# Reading an antibody interface on cytidine deaminase

The surface this antibody Fv covers combines loops, short strands and parts of helices, mixing charged side chains with hydrophobic ones. It belongs to cytidine deaminase from a Deltaproteobacteria bacterium.

Target sequence: MKKIHQILFEHSKAVIQNSYSPYSRIRVGSTVITKEGVIFAGCNVENSSYGATICAERVALTKAISEGFRDFVAIGILSDRFEYIPPCGICRQFIEELSPKIDVYLFDSKGNYKKYKINRLLPYGFKIGD

Starting design: VH: EVQLQQSGPELVKPGASVKMSCKASGYTRGSNALHWNKQSHGKSLEWIGYIRMLVEDTGYNHKFKGKATLTVDKSSSTAYMDVRTLTSEDSAVYYCGRLGRSAIAYWGQGTTLTVSS VL: DVLMTQTPLSLPVSLGDQASISCRSSQTLVDGKGINRLEWYLQKPGQSPKLLIYKASNRFSGVPDRFSGSGSGTDFTLKISRVEAEDLGVYYCFQDLDDRYTFGGGTKLEIK

The two are predicted to dock like this:
């Protein structure tokens, strides 16, 4: 029986190899699991205009959203350079808006992890009213 | 198209255990979240728990913790529910359901369990 | 635990009537994204339940447009604009807020 963190790590490790990161040379893989148990993985896609860069977390989430999934239970993040890399501020806001109760798993290279609720990573996130 | 085929009716004695199955077909995108529900004769539906087939994580209604155990066999796309220490109060129809749109969109036909001495 | 209360328990109708079924929760069903986590199911006699409405107001695929869901927070309504014989059975509301799951007690839609 596999655990959620093992699934997140394995898929993030697999997708990281497809990273487009010629400017930073930092490869990131991220995996999200939906309430239905469907798995989406994404890697970072850098742009020379850094504001146009798409983080691995947003690639994974946008793939899931594009296939009609709206409810998420966990997201994992793995870097080839840094251990336990947290999402950037843009990705924290992106994750929090789509899944305010999601578990965030930050991995080292061996699959050890630190686990947070997204609201611990982005206290007082931006919201527009209903 | 998604289909759920549940195992046939069970007649068991008090104190025994039963293992019923729910086989999923039609959806090929990996894990399925399956929810189990109980309906005693003439009563409302009652949620038991879920299992995600690929991830194999579970969640239970506290009323059923220790009573029901959910497992999967990923190779056959089959989920199982074990109900232990059976009493007459466990006599019911048990439904499995598969999530779609985060709701129980696809339901099996139900397994009737009769616990009788 | 979230208590789900349906009214009426039984709703006798004539074919062609409008029907209205109420579901009230003991707590708000609005999640962190502002979504009402409420579903409606129909169980016809001798059959498994079928999903009608998810997230309070969205019709599931294949559900006729005479079914509509409305409401927010703690108060929700399922309406059937013109009842047909195939609509008879027991209607259940169901909440899934924060991975806690509760069915309502049911409302039987039956012929007068």
């Amino acid at each position: 029986m596999k655990k959620i963190h093992q699934i997140l790590f394995e898929h993030s490790k697999a997708v990281i190899q497809n990273s487009y990161s010629p400017y930073s040379r930092i490869r990131v893989g991220s995996t999200v699991i939906t309430k239905e148990g469907v798995i989406f993985a994404g890697c970072n896609v850098e742009n020379s205009s850094y504001g146009a860069t798409i983080c691995a977390e947003r690639v994974a989430l946008t793939k899931a959203i594009s296939e009609g999934f709206r409810d998420f239970v966990a997201i994992g993040i793995l870097s080839d350079r840094f251990e336990y890399i947290p999402p950037c501020g843009i990705c924290r806001q992106f994750i929090e808006e789509l899944s305010p109760k999601i578990d965030v798993y930050l991995f080292d290279s061996k699959g050890n992890y630190k686990k947070y609720k997204i609201n611990r990573l982005l206290p007082y996130g931006f919201k527009i009213g209903d | 198209e998604v289909q759920l085929q549940q195992s046939g009716p069970e007649l068991v004695k008090p104190g025994a255990s039963v293992k019923m199955s729910c086989k999923a077909s039609g959806y090929t995108r990996g894990s399925n979240a399956l929810h189990w529900n109980k309906q005693s004769h003439g009563k409302s539906l009652e949620w038991i728990g879920y299992i995600r087939m690929l991830v194999e994580d579970t969640g239970y209604n506290h009323k059923f913790k220790g009573k029901a155990t959910l497992t999967v066999d990923k190779s056959s796309s089959t989920a199982y529910m074990d109900v232990r220490t059976l009493t007459s109060e466990d006599s019911a129809v048990y439904y499995c359901g598969r999530l779609g749109r985060s709701a129980i969109a696809y339901w099996g036909q139900g397994t009737t369990l009769t616990v009788s001495s | 635990d979230v208590l789900m209360t349906q009214t009426p328990l039984s709703l006798p109708v004539s074919l062609g009537d409008q029907a209205s079924i109420s579901c009230r929760s003991s707590q708000t069903l609005v999640d962190g994204k502002g979504i009402n986590r409420l579903e409606w199911y129909l169980q016809k006699p001798g059959q498994s339940p079928k999903l009608l409405i998810y997230k309070a107001s969205n019709r599931f695929s294949g559900v006729p447009d005479r079914f509509s869901g409305s409401g927010s927070g703690t108060d929700f309504t399922l309406k059937i604009s013109r009842v047909e014989a195939e609509d008879l059975g027991v209607y259940y509301c169901f909440q899934d807020l924060d991975d806690r799951y509760t069915f309502g007690g049911g409302t039987k839609l039956e012929i007068k």

All structures and binding changes here come from computer prediction, with nothing measured in the lab. Numbering runs sequentially along each chain rather than following an antibody scheme. Binder residues are marked heavy or light, and all others belong to the target. Each step is compared with the parent, the best design so far.

## Step 1: heavy E56T/L99V

What happens when an acid in CDR-H2 and a leucine in CDR-H3 both become shorter, branched residues?

Result: The variant is predicted to bind far worse. In the parent, heavy Glu56 rests against Met1, and heavy Leu99 against Lys35 and Glu36. Shorter side chains may not reach these partners, but the variant has no reliable placement to confirm this.

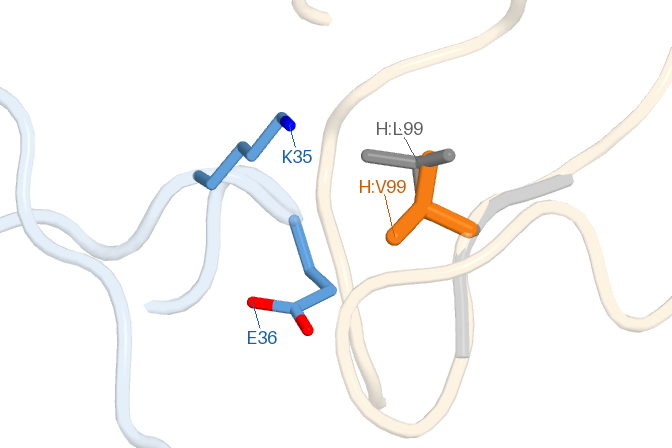
Heavy L99V, overlaid on the parent's pose near Lys35 and Glu36, with the old side chain gray, the new one orange and target residues blue. Dashes in these pictures mark polar contacts in a single prediction; only those that persist from model to model count as bonds in the text.

## Step 2: heavy S31V/R52V

Can valine stand in for two polar residues?

Result: The modelled interaction gets much weaker, and its geometry becomes uncertain. Heavy Ser31 hydrogen-bonds to the Gly37 backbone in the parent. Heavy Arg52 bonds to the Lys35 backbone while lying against Lys35, Gly37 and Val73. Valine's side chain cannot hydrogen-bond and lacks arginine's reach, which may explain the loss.

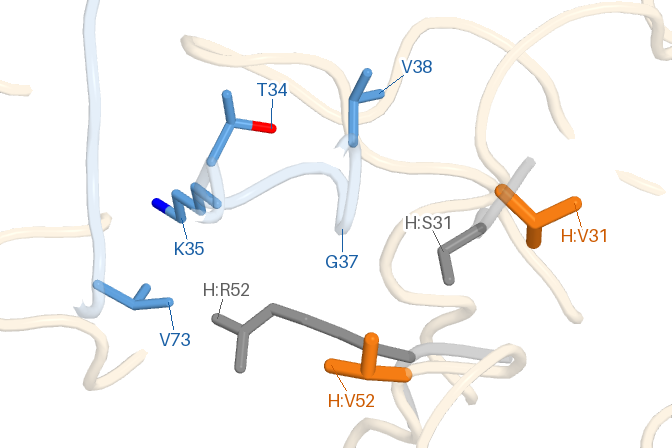
Heavy S31V/R52V, overlaid on the parent's pose near Lys35, Gly37 and Val73.

## Step 3: light R37N/K55R

How does the interface respond when one basic residue turns neutral and another stays positive?

Result: The pair is predicted to be strongly deleterious. Light Arg37 and light Lys55 both form salt bridges with Asp71 in the parent, although the arginine also sits near the like-charged Lys35. No dependable pose emerges, suggesting that easing this repulsion does not make up for disturbing the charges around Asp71.

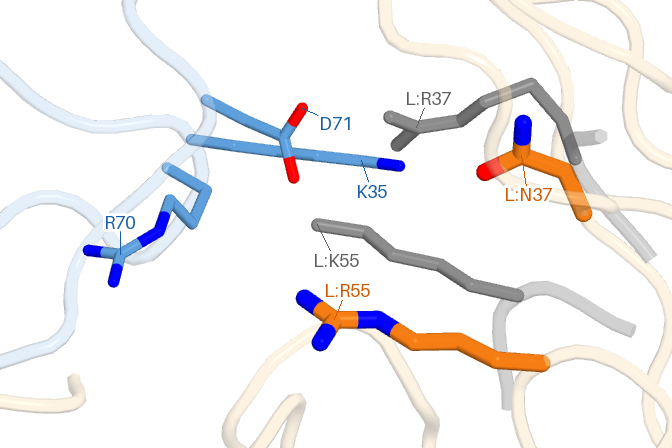
Light R37N/K55R with Lys35, Arg70 and Asp71.

## Step 4: heavy S102I, light K33Y

What do bulkier, more hydrophobic side chains do at these positions?

Result: Predicted binding is far worse, with no settled placement. In the parent, heavy Ser102 hydrogen-bonds to Glu36 and Asp71. Light Lys33 pairs with Asp71, bonds to the backbones of Arg70 and Leu98, and leans on Leu98 and Pro100. Isoleucine lacks the hydroxyl and tyrosine the charge, so either could break this network.

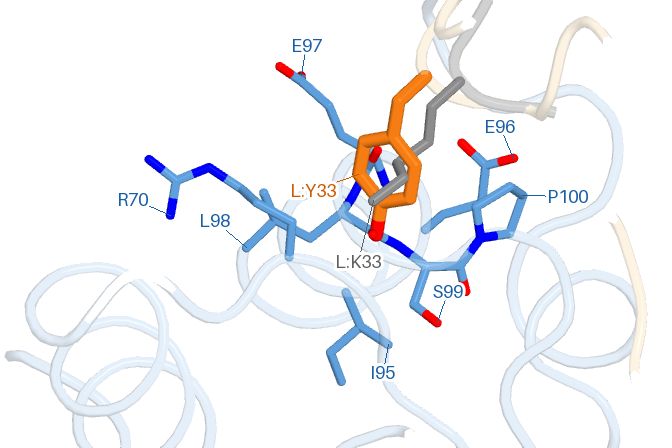
Light K33Y, overlaid on the parent's pose near Arg70, Leu98 and Pro100.

## Step 5: heavy E56D/G100K

What follows from shortening an acid and replacing a glycine with lysine?

Result: The change is predicted to be neutral, and the parent stays. Heavy Asp56 trades the Met1 contact for one with Lys3 and a backbone hydrogen bond to Lys2. Heavy Lys100 only grazes Glu36. Elsewhere, heavy Val55 shifts from Ile33 to Ile7, and heavy Arg52 loses its packing with Gly37 and Val73. Gains and losses may simply cancel.

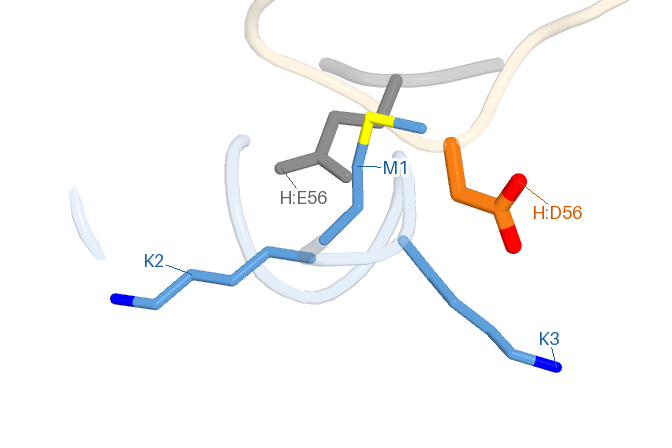
Heavy E56D with Met1, Lys2 and Lys3.

## Step 6: light D96G/Y101I

How does CDR-L3 fare with glycine for an acid and isoleucine for a ring?

Result: This design is predicted to bind much worse and cannot be placed reliably. Both original residues hold Lys35, light Asp96 through a salt bridge and light Tyr101 through packing. The mutations probably cost that lysine its countercharge and its aromatic support together.

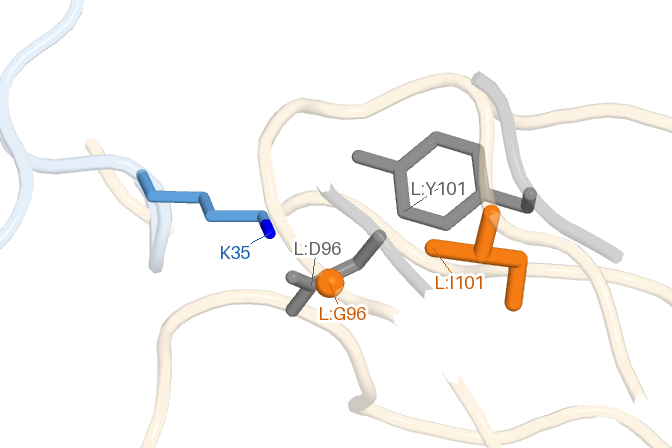
Light D96G/Y101I, overlaid on the parent's pose near Lys35.

## Step 7: heavy S31T, light K33Y

What if the light-chain tyrosine is paired with a serine-to-threonine swap?

Result: The modelled interaction again becomes far weaker, without a trustworthy pose. Heavy Thr31 keeps a hydroxyl that could in principle bond to Gly37. Suspicion therefore falls on losing light Lys33 and its bridge to Asp71, as in step 4, though neither step isolates that mutation.

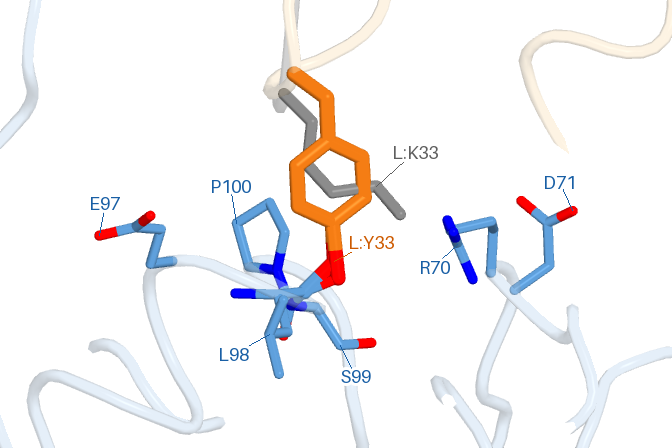
Light K33Y with Arg70, Asp71, Leu98 and Pro100.

## Step 8: heavy R52F/R101K

How do phenylalanine and lysine perform in place of two arginines?

Result: They are predicted to be deleterious. Heavy Phe52 still meets Gly37 but gives up the hydrogen bond to the Lys35 backbone and the packing with Lys35 and Val73. Heavy Lys101, like the arginine before it, only brushes Glu36. The missing hydrogen-bond donor at heavy position 52 is a plausible cause, consistent with step 2.

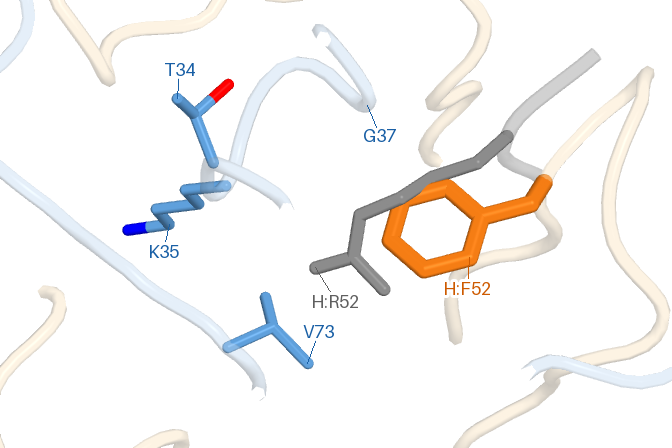
Heavy R52F with Lys35, Gly37 and Val73.

## Step 9: light K33S/D98S

Can small, polar serines replace two charged residues?

Result: The variant is predicted to bind far worse, and its position on the target is unresolved. Serine can recreate neither the salt bridge from light Lys33 to Asp71 nor that from light Asp98 to Lys101. Polarity without charge or reach appears insufficient at one or both sites.

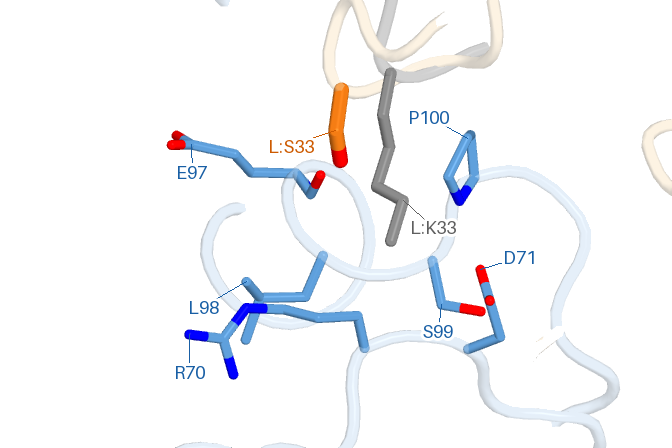
Light K33S, overlaid on the parent's pose near Arg70, Asp71 and Leu98.

## Step 10: heavy S31Y/L54I

What does a ring in CDR-H1 do alongside an isomer swap in CDR-H2?

Result: The modelled interaction gets stronger, and this design becomes the parent. Heavy Tyr31 gives up serine's bond to Gly37 and settles against Glu36, Val38 and Phe69. Heavy Ile54 only skims Ile7 and Ile39. Heavy Val55 gains contact with Ile7, while light Lys55 loses its bridge to Asp71. The ring may cover surface that serine, valine and threonine cannot, though both mutations could contribute.

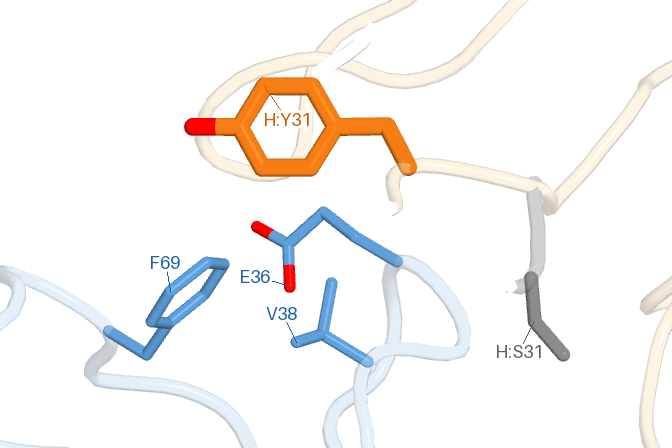
Heavy S31Y with Glu36, Val38 and Phe69, the previous binder overlaid on the new pose.

## Step 11: light D98L/Y101L

How do two leucines suit CDR-L3?

Result: They are predicted to be highly deleterious, leaving no credible pose. Leucine cannot replace the salt bridge from light Asp98 to Lys101, and it lacks the flat face that light Tyr101 offers Lys35. As in steps 6 and 9, these target lysines seem to favor acidic or aromatic partners.

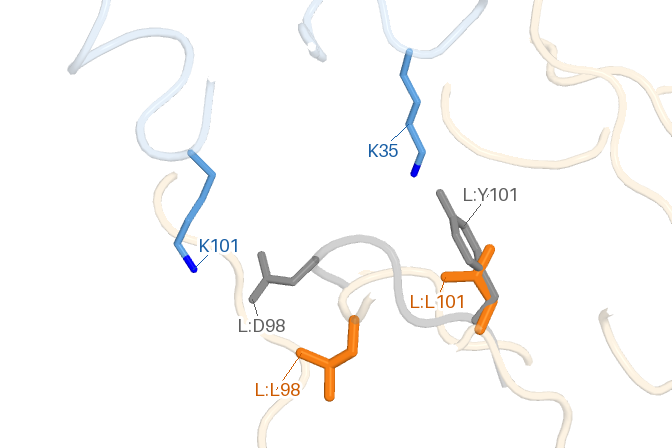
Light D98L/Y101L, overlaid on the parent's pose near Lys35 and Lys101.

## Step 12: heavy G30R/G100A

What happens when two glycines gain side chains?

Result: The design is predicted to bind better and is carried forward as the parent. Where glycine made only glancing contact, heavy Arg30 lies along Val38 and Phe40 and forms a salt bridge with Glu67. Arginine's long stem and charged tip suit such a mixed patch. Heavy Ala100 stays marginal to Glu36, so the arginine is the likelier contributor. Light Lys55 also regains Asp71, while heavy Ser102 loses its side-chain bond to Glu36.

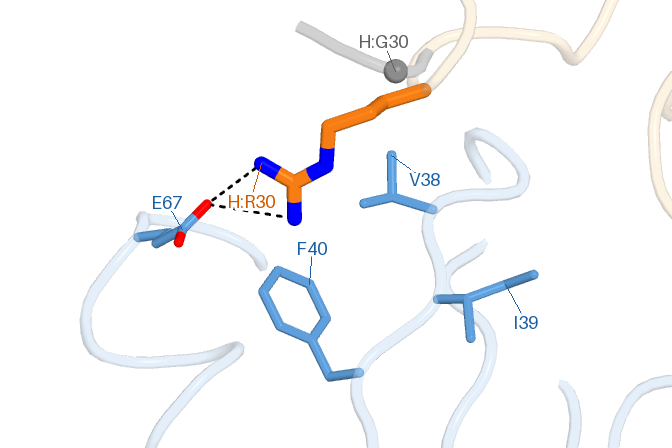
Heavy G30R with Val38, Phe40 and Glu67.

## Step 13: heavy I54K/L99I

What comes of adding a charge in CDR-H2 and moving a branch in CDR-H3?

Result: The modelled interaction gets far weaker. Heavy Lys54 hovers near Ile7, Gly37 and Ile39 without gaining a charged partner. Heavy Ile99 keeps Glu36 but loses Lys35. Heavy Tyr31 also slips off Glu36 and Phe69, and heavy Asn32 loses its bond to the Gly37 backbone. An unpaired charge beside hydrophobic residues could be responsible, as could early branching at heavy position 99, which step 1 also introduces.

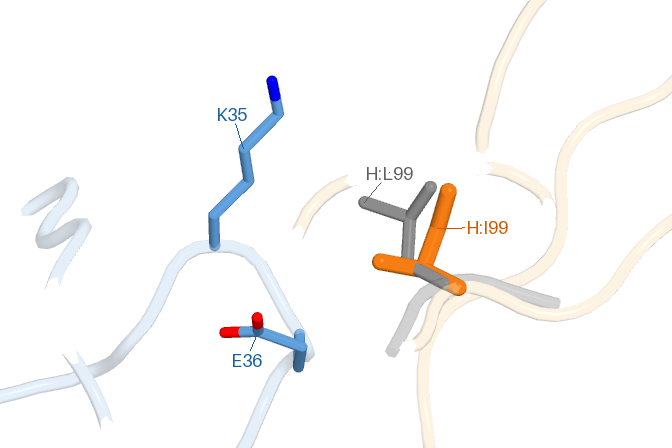
Heavy L99I with Lys35 and Glu36.

## Step 14: heavy Y31S/E56D

How does restoring the serine combine with the shorter acid?

Result: This variant is predicted to bind worse. Heavy Ser31 makes only faint contact with Glu36 and Val38, and the ring's packing with Glu36 and Phe69 is gone. Heavy Asp56 keeps Met1 and adds a backbone bond to Lys2 and a salt bridge with Lys3. Since heavy E56D also appears in the neutral step 5, the lost tyrosine is the more probable cause.

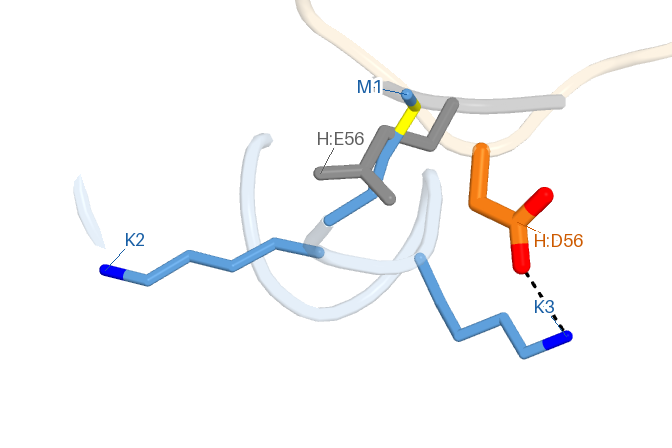
Heavy E56D with Met1, Lys2 and Lys3.

## What this target wants

The best design comes from step 12 and carries heavy G30R/S31Y/L54I/G100A. It is predicted to bind far better than the starting design, with moderate confidence in the modelled interface.

Final design: VH: EVQLQQSGPELVKPGASVKMSCKASGYTRRYNALHWNKQSHGKSLEWIGYIRMIVEDTGYNHKFKGKATLTVDKSSSTAYMDVRTLTSEDSAVYYCGRLARSAIAYWGQGTTLTVSS VL: DVLMTQTPLSLPVSLGDQASISCRSSQTLVDGKGINRLEWYLQKPGQSPKLLIYKASNRFSGVPDRFSGSGSGTDFTLKISRVEAEDLGVYYCFQDLDDRYTFGGGTKLEIK

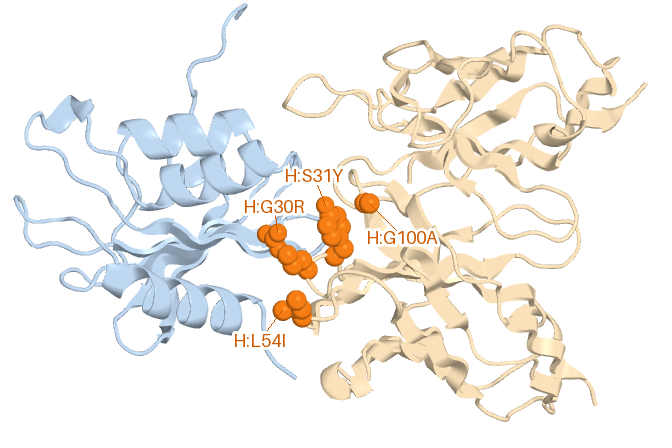
The final complex, with the target pale blue, the binder pale orange and side chains that differ from the start as orange spheres.

The predictions favor large side chains in CDR-H1: heavy Arg30 spanning Val38, Phe40 and Glu67, and aromatic heavy Tyr31 against Glu36 and Phe69. They also favor keeping the residues around Lys35: a long hydrogen-bond donor in heavy Arg52, hydrophobic heavy Leu99, acidic light Asp96 and aromatic light Tyr101.

Asp71 is best served in these models by positive light Lys33, light Arg37 and light Lys55, together with the hydroxyl of heavy Ser102. Lys101 pairs with acidic light Asp98.

The predictions discourage removing these charged partners, putting early-branching residues at heavy position 99, or placing a charge at heavy position 54. Because mutations always come in pairs, each single-position preference remains an inference.